# Side-chain recognition between a minibinder and a fungal protein

The target is the ubiquitin-like protease family profile domain-containing protein from Agaricomycetes.

Target sequence: MSNPVLFESQPQISTAPWEWALMTSTLPSAFTVGSLYLAAFAQARSPHIGLIIPTSEKSGHLVHIRIDRDVSDNWVFQTRTEHITGNMFLTSLLKIHDVSAGEVTLDQLKMAAGEVAVPDNDRFGECGSWVFRVIEQLGKVGVLDLVDVQELRKEFNEFAAGNRNFARREKFPNVDTSKWCM

Starting minibinder: LSEEVKLSEKEFKDLVQEVKEAKANFEEGDMNEDFIKEFIRDNYPNIGDELLEKVIAEIKKPN

Predicted complex (target, then binder):
Amino acid sequence: MSNPVLFESQPQISTAPWEWALMTSTLPSAFTVGSLYLAAFAQARSPHIGLIIPTSEKSGHLVHIRIDRDVSDNWVFQTRTEHITGNMFLTSLLKIHDVSAGEVTLDQLKMAAGEVAVPDNDRFGECGSWVFRVIEQLGKVGVLDLVDVQELRKEFNEFAAGNRNFARREKFPNVDTSKWCM
Amino acid sequence: LSEEVKLSEKEFKDLVQEVKEAKANFEEGDMNEDFIKEFIRDNYPNIGDELLEKVIAEIKKPN
Repeated sequence: MSNPVLFESQPQISTAPWEWALMTSTLPSAFTVGSLYLAAFAQARSPHIGLIIPTSEKSGHLVHIRIDRDVSDNWVFQTRTEHITGNMFLTSLLKIHDVSAGEVTLDQLKMAAGEVAVPDNDRFGECGSWVFRVIEQLGKVGVLDLVDVQELRKEFNEFAAGNRNFARREKFPNVDTSKWCM
Repeated sequence: LSEEVKLSEKEFKDLVQEVKEAKANFEEGDMNEDFIKEFIRDNYPNIGDELLEKVIAEIKKPN
């Protein structure tokens, strides 16, 4: 157990509230394993946007494009395991498909993403545009029920704009359910 | 008296790596040092300036 914060009157260390960390690790998750979420990660101007399928109470598959200067000067496609619980930059999860309506697999997500061109540039904000095109592709192939992509964009942007403070290690991201995609 | 947050070696490395990976839309203006410090202080309100500067210094190092 890493040194979670616990208040002590002792003059020695105590930045180790393992009791609080243990209590937090046993709380029910605000999100559903196997459901598909739009995710927002805090940045100075506007959030970075990706897609997450939670695989446990603490983490999930992230599918997105990013700038990775070790690989390219331009946007590149990536999937990885991403921490959800305790991820200081992850502010927002908006559910766009519930697992009870059918599992969305990482392979299905990667197949839909493969139909969407990765931008050949490094312009700010391409991550969001790309993700919404992937969502349109998922709707086209019947994986999810996309009612209106423009209303979904508006819904998510408004939700994410209010959520910067949810990206703290002791808090879960703010979690909600979309009205425009299921 | 003691306001300092202490991080284990693992916690320190994990924090540094998490910030480096959060630079998915890396441009100097969006994942700049002031922004990163603000987020670290939000997560560690009692972090000492010395430790914070060590974290920032490690973030700036190439992988």

All structures and binding effects described here are computed predictions, and none of the binders has been made or assayed.

## 1. S8N

The S8N mutant is about level with the starting design by the score, so the start remains the working design. Neither serine nor asparagine holds a steady target contact from this binder loop position, although the modelled pose shifts.

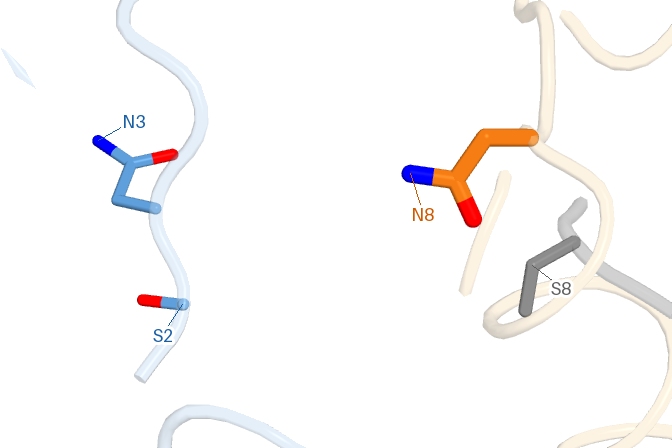
S8N is shown with target S2 and N3, with the old side chain in gray, the new one in orange and target residues in blue. The close-ups each come from a single predicted structure, whose polar contacts are dashed; the text goes by what most predictions agree on, which may be fewer bonds.

## 2. A22W and N43L

Together, A22W and N43L are inferior by the score and are dropped. In the working design, A22 of helix 1 rests against target F89. Binder N43, in helix 2, lies against target M88, R168 and R169 and hydrogen-bonds to the backbone of A167 and R169. The mutant cannot be placed reliably on the target. Tryptophan may be too bulky, and leucine cannot form side-chain hydrogen bonds, but the effects are not separated.

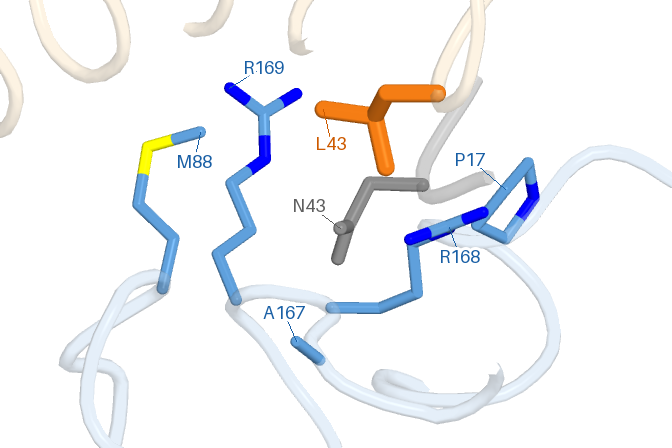
N43L is shown with target M88, A167, R168 and R169.

## 3. E11L and F35L

The mutant carrying E11L and F35L is inferior by the score and is set aside. Binder E11 in helix 1 has no lasting target contact, whereas F35 in helix 2 covers target loop residues A42, Q43 and A44. The mutant has no dependable modelled pose. Loss of the broad aromatic surface is a plausible cause, though E11L may contribute.

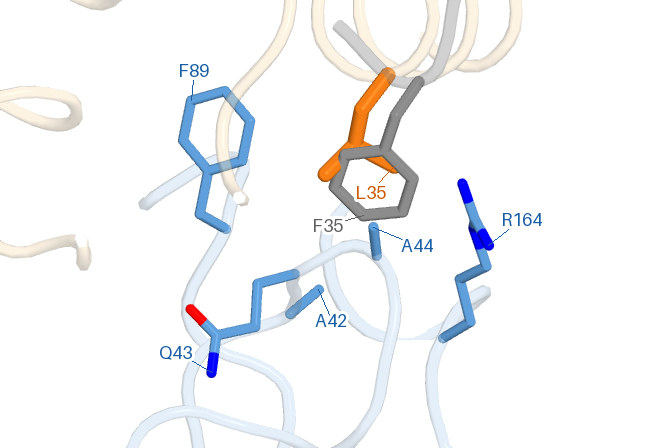
F35L appears with target A42, Q43, A44, F89 and R164.

## 4. F26G

F26G is superior by the score and enters the working design. Phenylalanine in this binder loop only grazes target I67, and glycine just brushes target Q43, H48 and I67. Nearby, binder D30 gains a hydrogen bond to the backbone of target A44. The conformational freedom of glycine may let the loop settle more favorably.

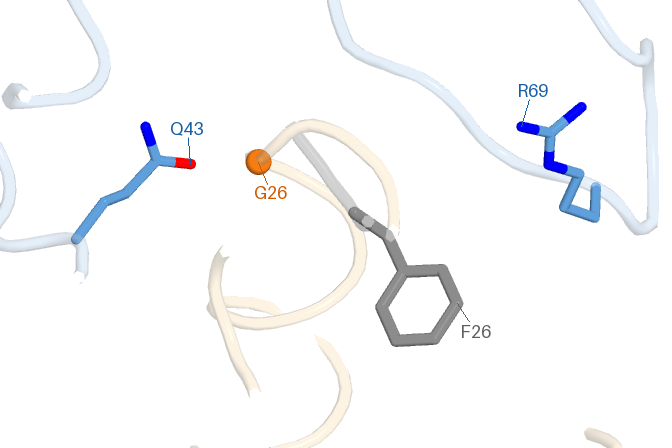
F26G is drawn with target Q43 and R69.

## 5. A22L

By the score, A22L is far inferior, and alanine stays. Both side chains meet target F89 from helix 1, and the mutant even adds a salt bridge between binder D42 and target R164. The contacts do not explain so large a decline; there may simply be too little room for leucine.

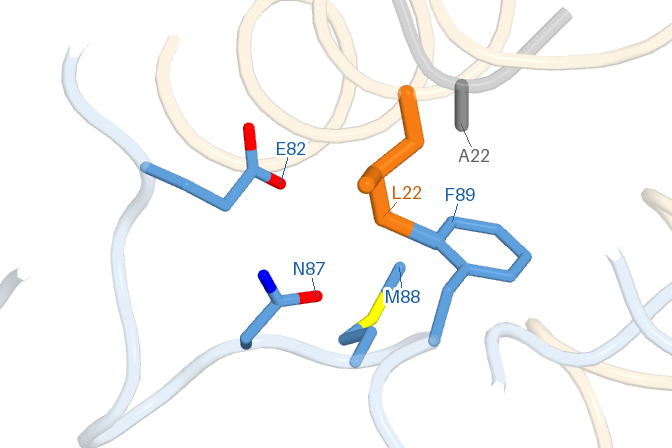
A22L is shown with target E82, N87, M88 and F89.

## 6. D30R

The charge reversal D30R proves inferior by the score and is not kept. From the binder loop, aspartate contacts target Q43, A44, R45 and F124, hydrogen-bonds to the backbone of A44 and R45, and forms a salt bridge with R45. Arginine retains the main-chain bond to A44 and contact with R45 and F124, but brings two positive charges together. Replacing attraction with repulsion probably accounts for much of the loss. Binder N25 also leaves target H64.

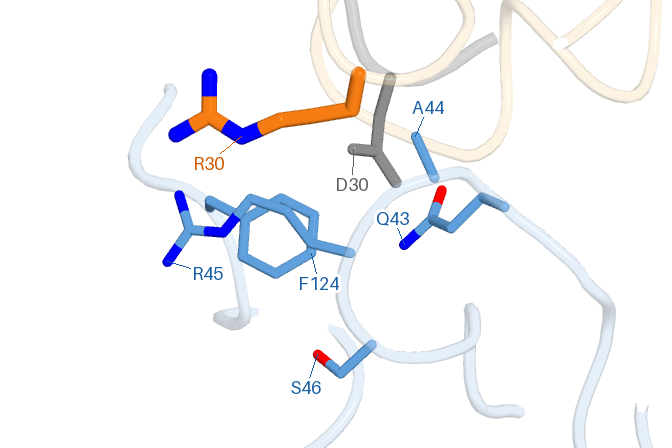
D30R appears with target Q43, A44, R45 and F124.

## 7. N43S

N43S gives a mutant that is inferior by the score, so asparagine remains. Asparagine touches target M88 and R168 and hydrogen-bonds to the R169 backbone, while serine keeps only the M88 contact. Though also polar, serine seems too short to reach the same partners from helix 2.

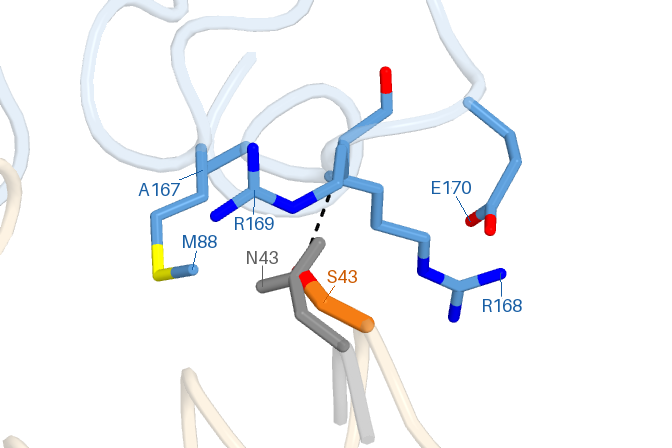
N43S is drawn with target M88, A167, R168 and R169.

## 8. A24K and N32P

With A24K and N32P, the mutant is superior by the score, and both are carried forward. Alanine in helix 1 scarcely reaches target R66 and I67. Lysine lies along R66 and D68, makes a main-chain hydrogen bond with I67, and forms salt bridges with target D68 and D70, which may offset the nearby positive charge of R66. In the binder loop, proline rests on target A44, which asparagine only skims.

Elsewhere, binder E21 gains salt bridges with target R66 and R80, and binder E27 trades a hydrogen bond to target Q43 for a salt bridge with R45. Binder N25 loses its contacts with target H64 and R80. Improved charge pairing is a reasonable explanation, but neither substitution can be credited alone.

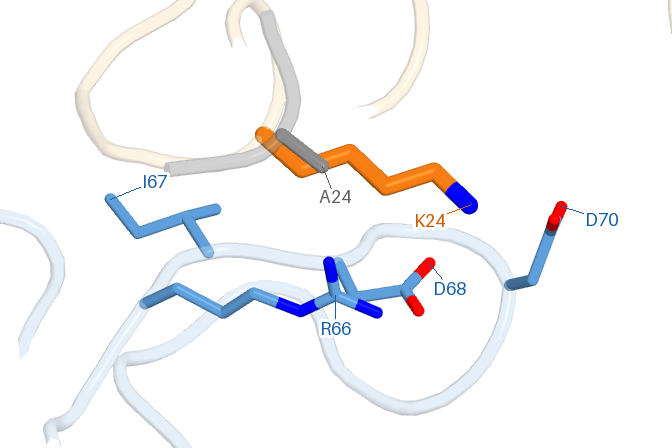
A24K is shown with target R66, I67, D68 and D70.

## 9. K24W and Y44W

The pair K24W and Y44W is inferior by the score and is discarded. Binder W24 keeps the main-chain bond to target I67, but exchanges the salt bridges for contact with target F41, Q43, H48 and F89. In the loop after helix 2, W44 still touches target R169 but lacks tyrosine's hydrogen bond. The pose shifts, rearranging the contacts of binder N25 and D30. The new packing apparently fails to repay the lost polar interactions, and either substitution could be responsible.

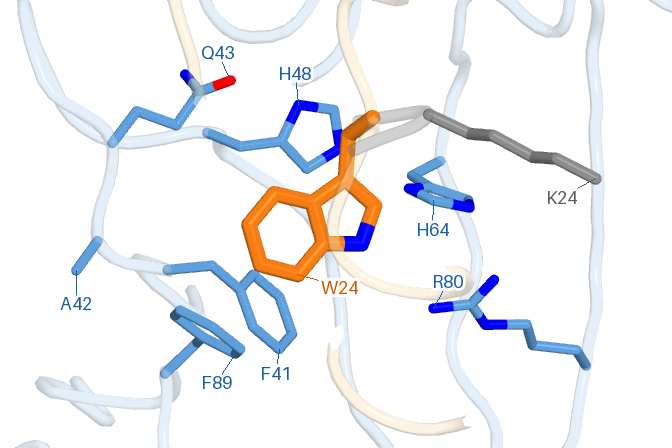
K24W appears with target F41, Q43, H48 and F89.

## 10. L15E

L15E is inferior by the score, leaving the working design unchanged. Leucine in helix 1 lies against target M88; glutamate gives this up for a salt bridge with target R169. Although binder D30 also gains hydrogen bonds, the nonpolar contact with methionine appears to be worth more than the new charge pair.

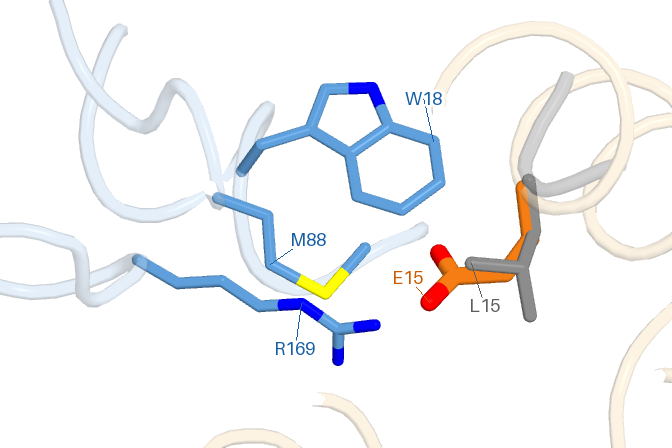
L15E is drawn with target W18, M88 and R169.

## 11. E21Y

By the score, E21Y is inferior, and glutamate is retained. From helix 1, glutamate bridges R66 and R80, two arginines on target strands. Tyrosine contacts and hydrogen-bonds to R80 alone. A neutral side chain probably complements this positive pair less well than a carboxylate does.

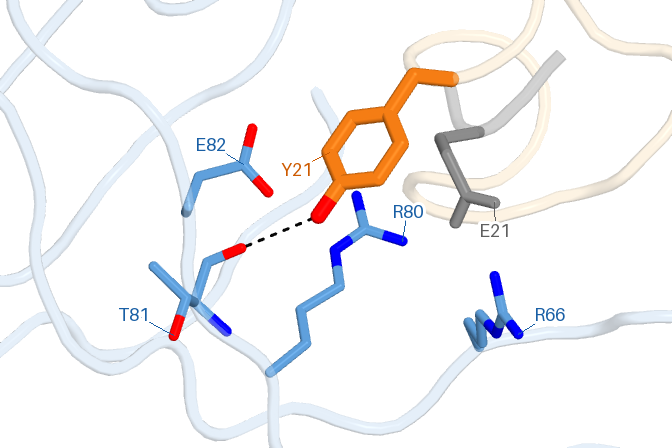
E21Y is shown with target R66, R80, T81 and E82.

## 12. Y44F

The Y44F mutant comes out inferior by the score and is not adopted. Tyrosine both leans on target R169 and hydrogen-bonds to it, whereas phenylalanine has no persistent target contact. Since the two differ only by a hydroxyl, that group likely holds the ring at the interface. New contacts at binder D30 do not make up the difference.

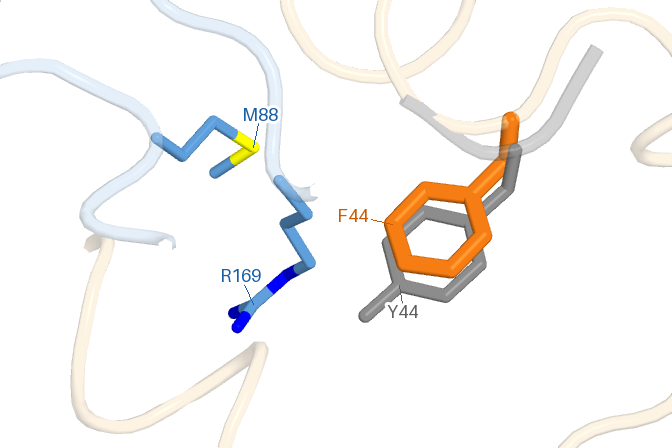
Y44F appears with target M88 and R169.

## 13. F39L

F39L yields a mutant that is superior by the score and becomes the working design. Phenylalanine in helix 2 touches target A42, F89, R164 and A167, while leucine settles on M88 and F89. Binder N43 gains a hydrogen bond to the target A167 backbone, though binder V19 and M31 lose contact with target F89 and Q43, respectively. The smaller side chain may seat the helix better while remaining nonpolar.

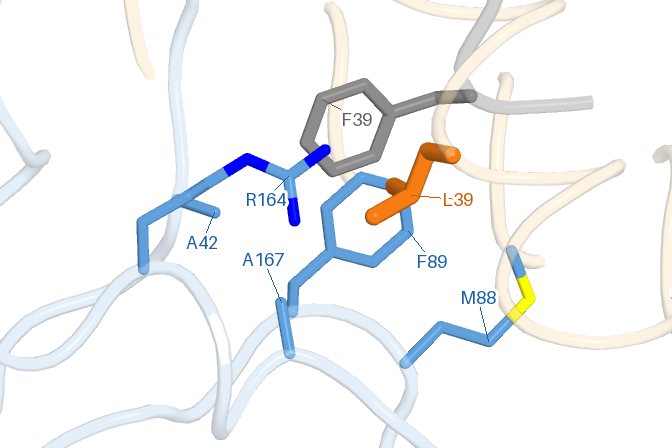
F39L is drawn with target A42, M88, F89, R164 and A167.

## 14. E3A and L15Q

Combining E3A with L15Q is inferior by the score, and neither is kept. Binder loop position 3 makes no steady target contact with either side chain. Glutamine at position 15 swaps packing against target M88 for a hydrogen bond to R169. The resemblance to L15E points to the lost nonpolar contact, although an effect of E3A is not excluded.

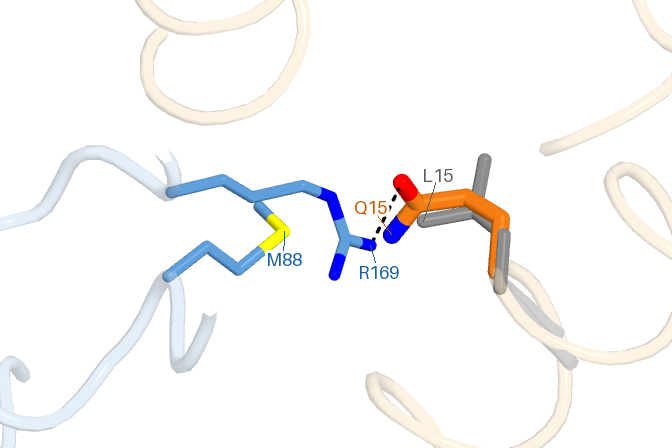
L15Q is shown with target M88 and R169.

## 15. E27H

E27H is roughly equivalent by the score, and the working design keeps glutamate. In the binder loop, glutamate lies against target R45 and forms a salt bridge with it; histidine only grazes target R45, I67, R69 and D122. Binder E28 gains a salt bridge with target R69, and binder V19 returns to target F89, which may compensate.

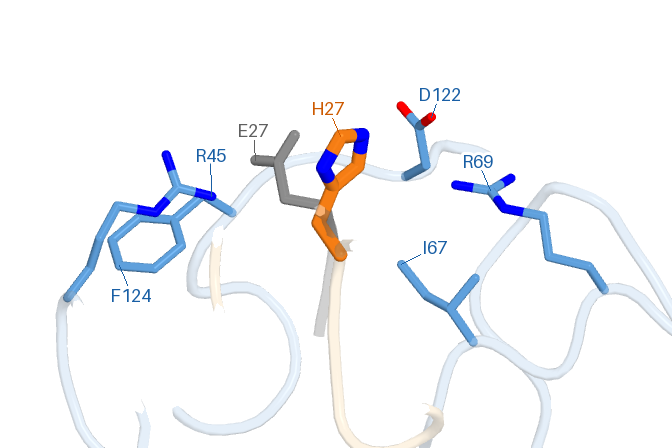
E27H appears with target R45, I67, R69 and D122.

## 16. Y44M

Y44M is far inferior by the score, so tyrosine stays. Methionine loses the hydrogen bond to target R169 and finds no stable partner. Binder E38 also loses its salt bridge with target R164, and binder N43 its contact with target R168, despite gains at binder E28 and D30. As with Y44F, the missing hydroxyl probably matters, and here the disturbance seems to extend into helix 2.

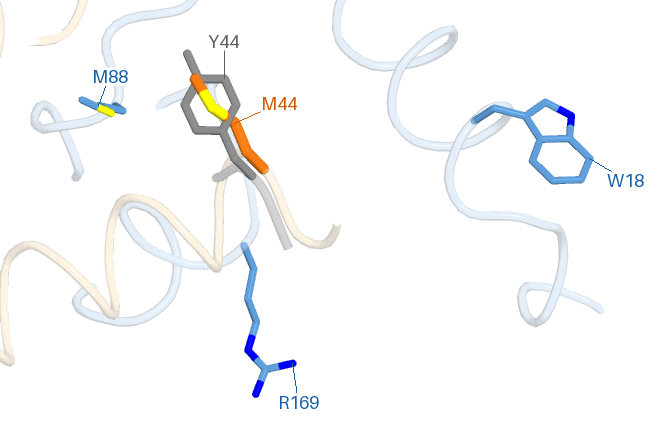
Y44M is drawn with target W18, M88 and R169.

## The resulting design and the target's preferences

The best design of the series carries A24K, F26G, N32P and F39L. It is far superior to the start by the score, and its interface is predicted with confidence.

Final sequence: LSEEVKLSEKEFKDLVQEVKEAKKNGEEGDMPEDFIKELIRDNYPNIGDELLEKVIAEIKKPN

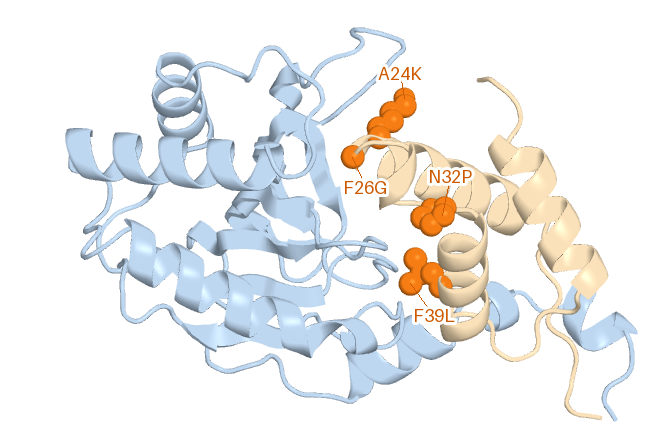
The final complex is shown with the target in pale blue, the binder in pale orange and side chains that differ from the start as orange spheres.

The predictions favor nonpolar side chains of modest size around target M88 and F89: leucine at binder positions 15 and 39, and alanine at 22. Along the target loop from A42 to A44, they favor a binder with G26 nearby and with F35 and P32 in contact, although the evidence for the latter two comes only from paired substitutions.

Around these contacts, the preferred side chains complement the target's charges and hydrogen-bonding groups. Acidic binder residues E21 and D30 face target arginines, the first R66 and R80 and the second R45, while binder K24, introduced together with P32, pairs with target D68. Binder N43 supplies an amide for the target backbone at A167 and R169, and binder Y44 a hydroxyl for R169. Binder positions 8 and 27 tolerate the substitutions tried.

The predictions disfavor extra bulk at binder position 22, polar replacements at 15, loss of negative charge at 21 or 30, a shorter side chain at 43, and removal of the hydroxyl at 44.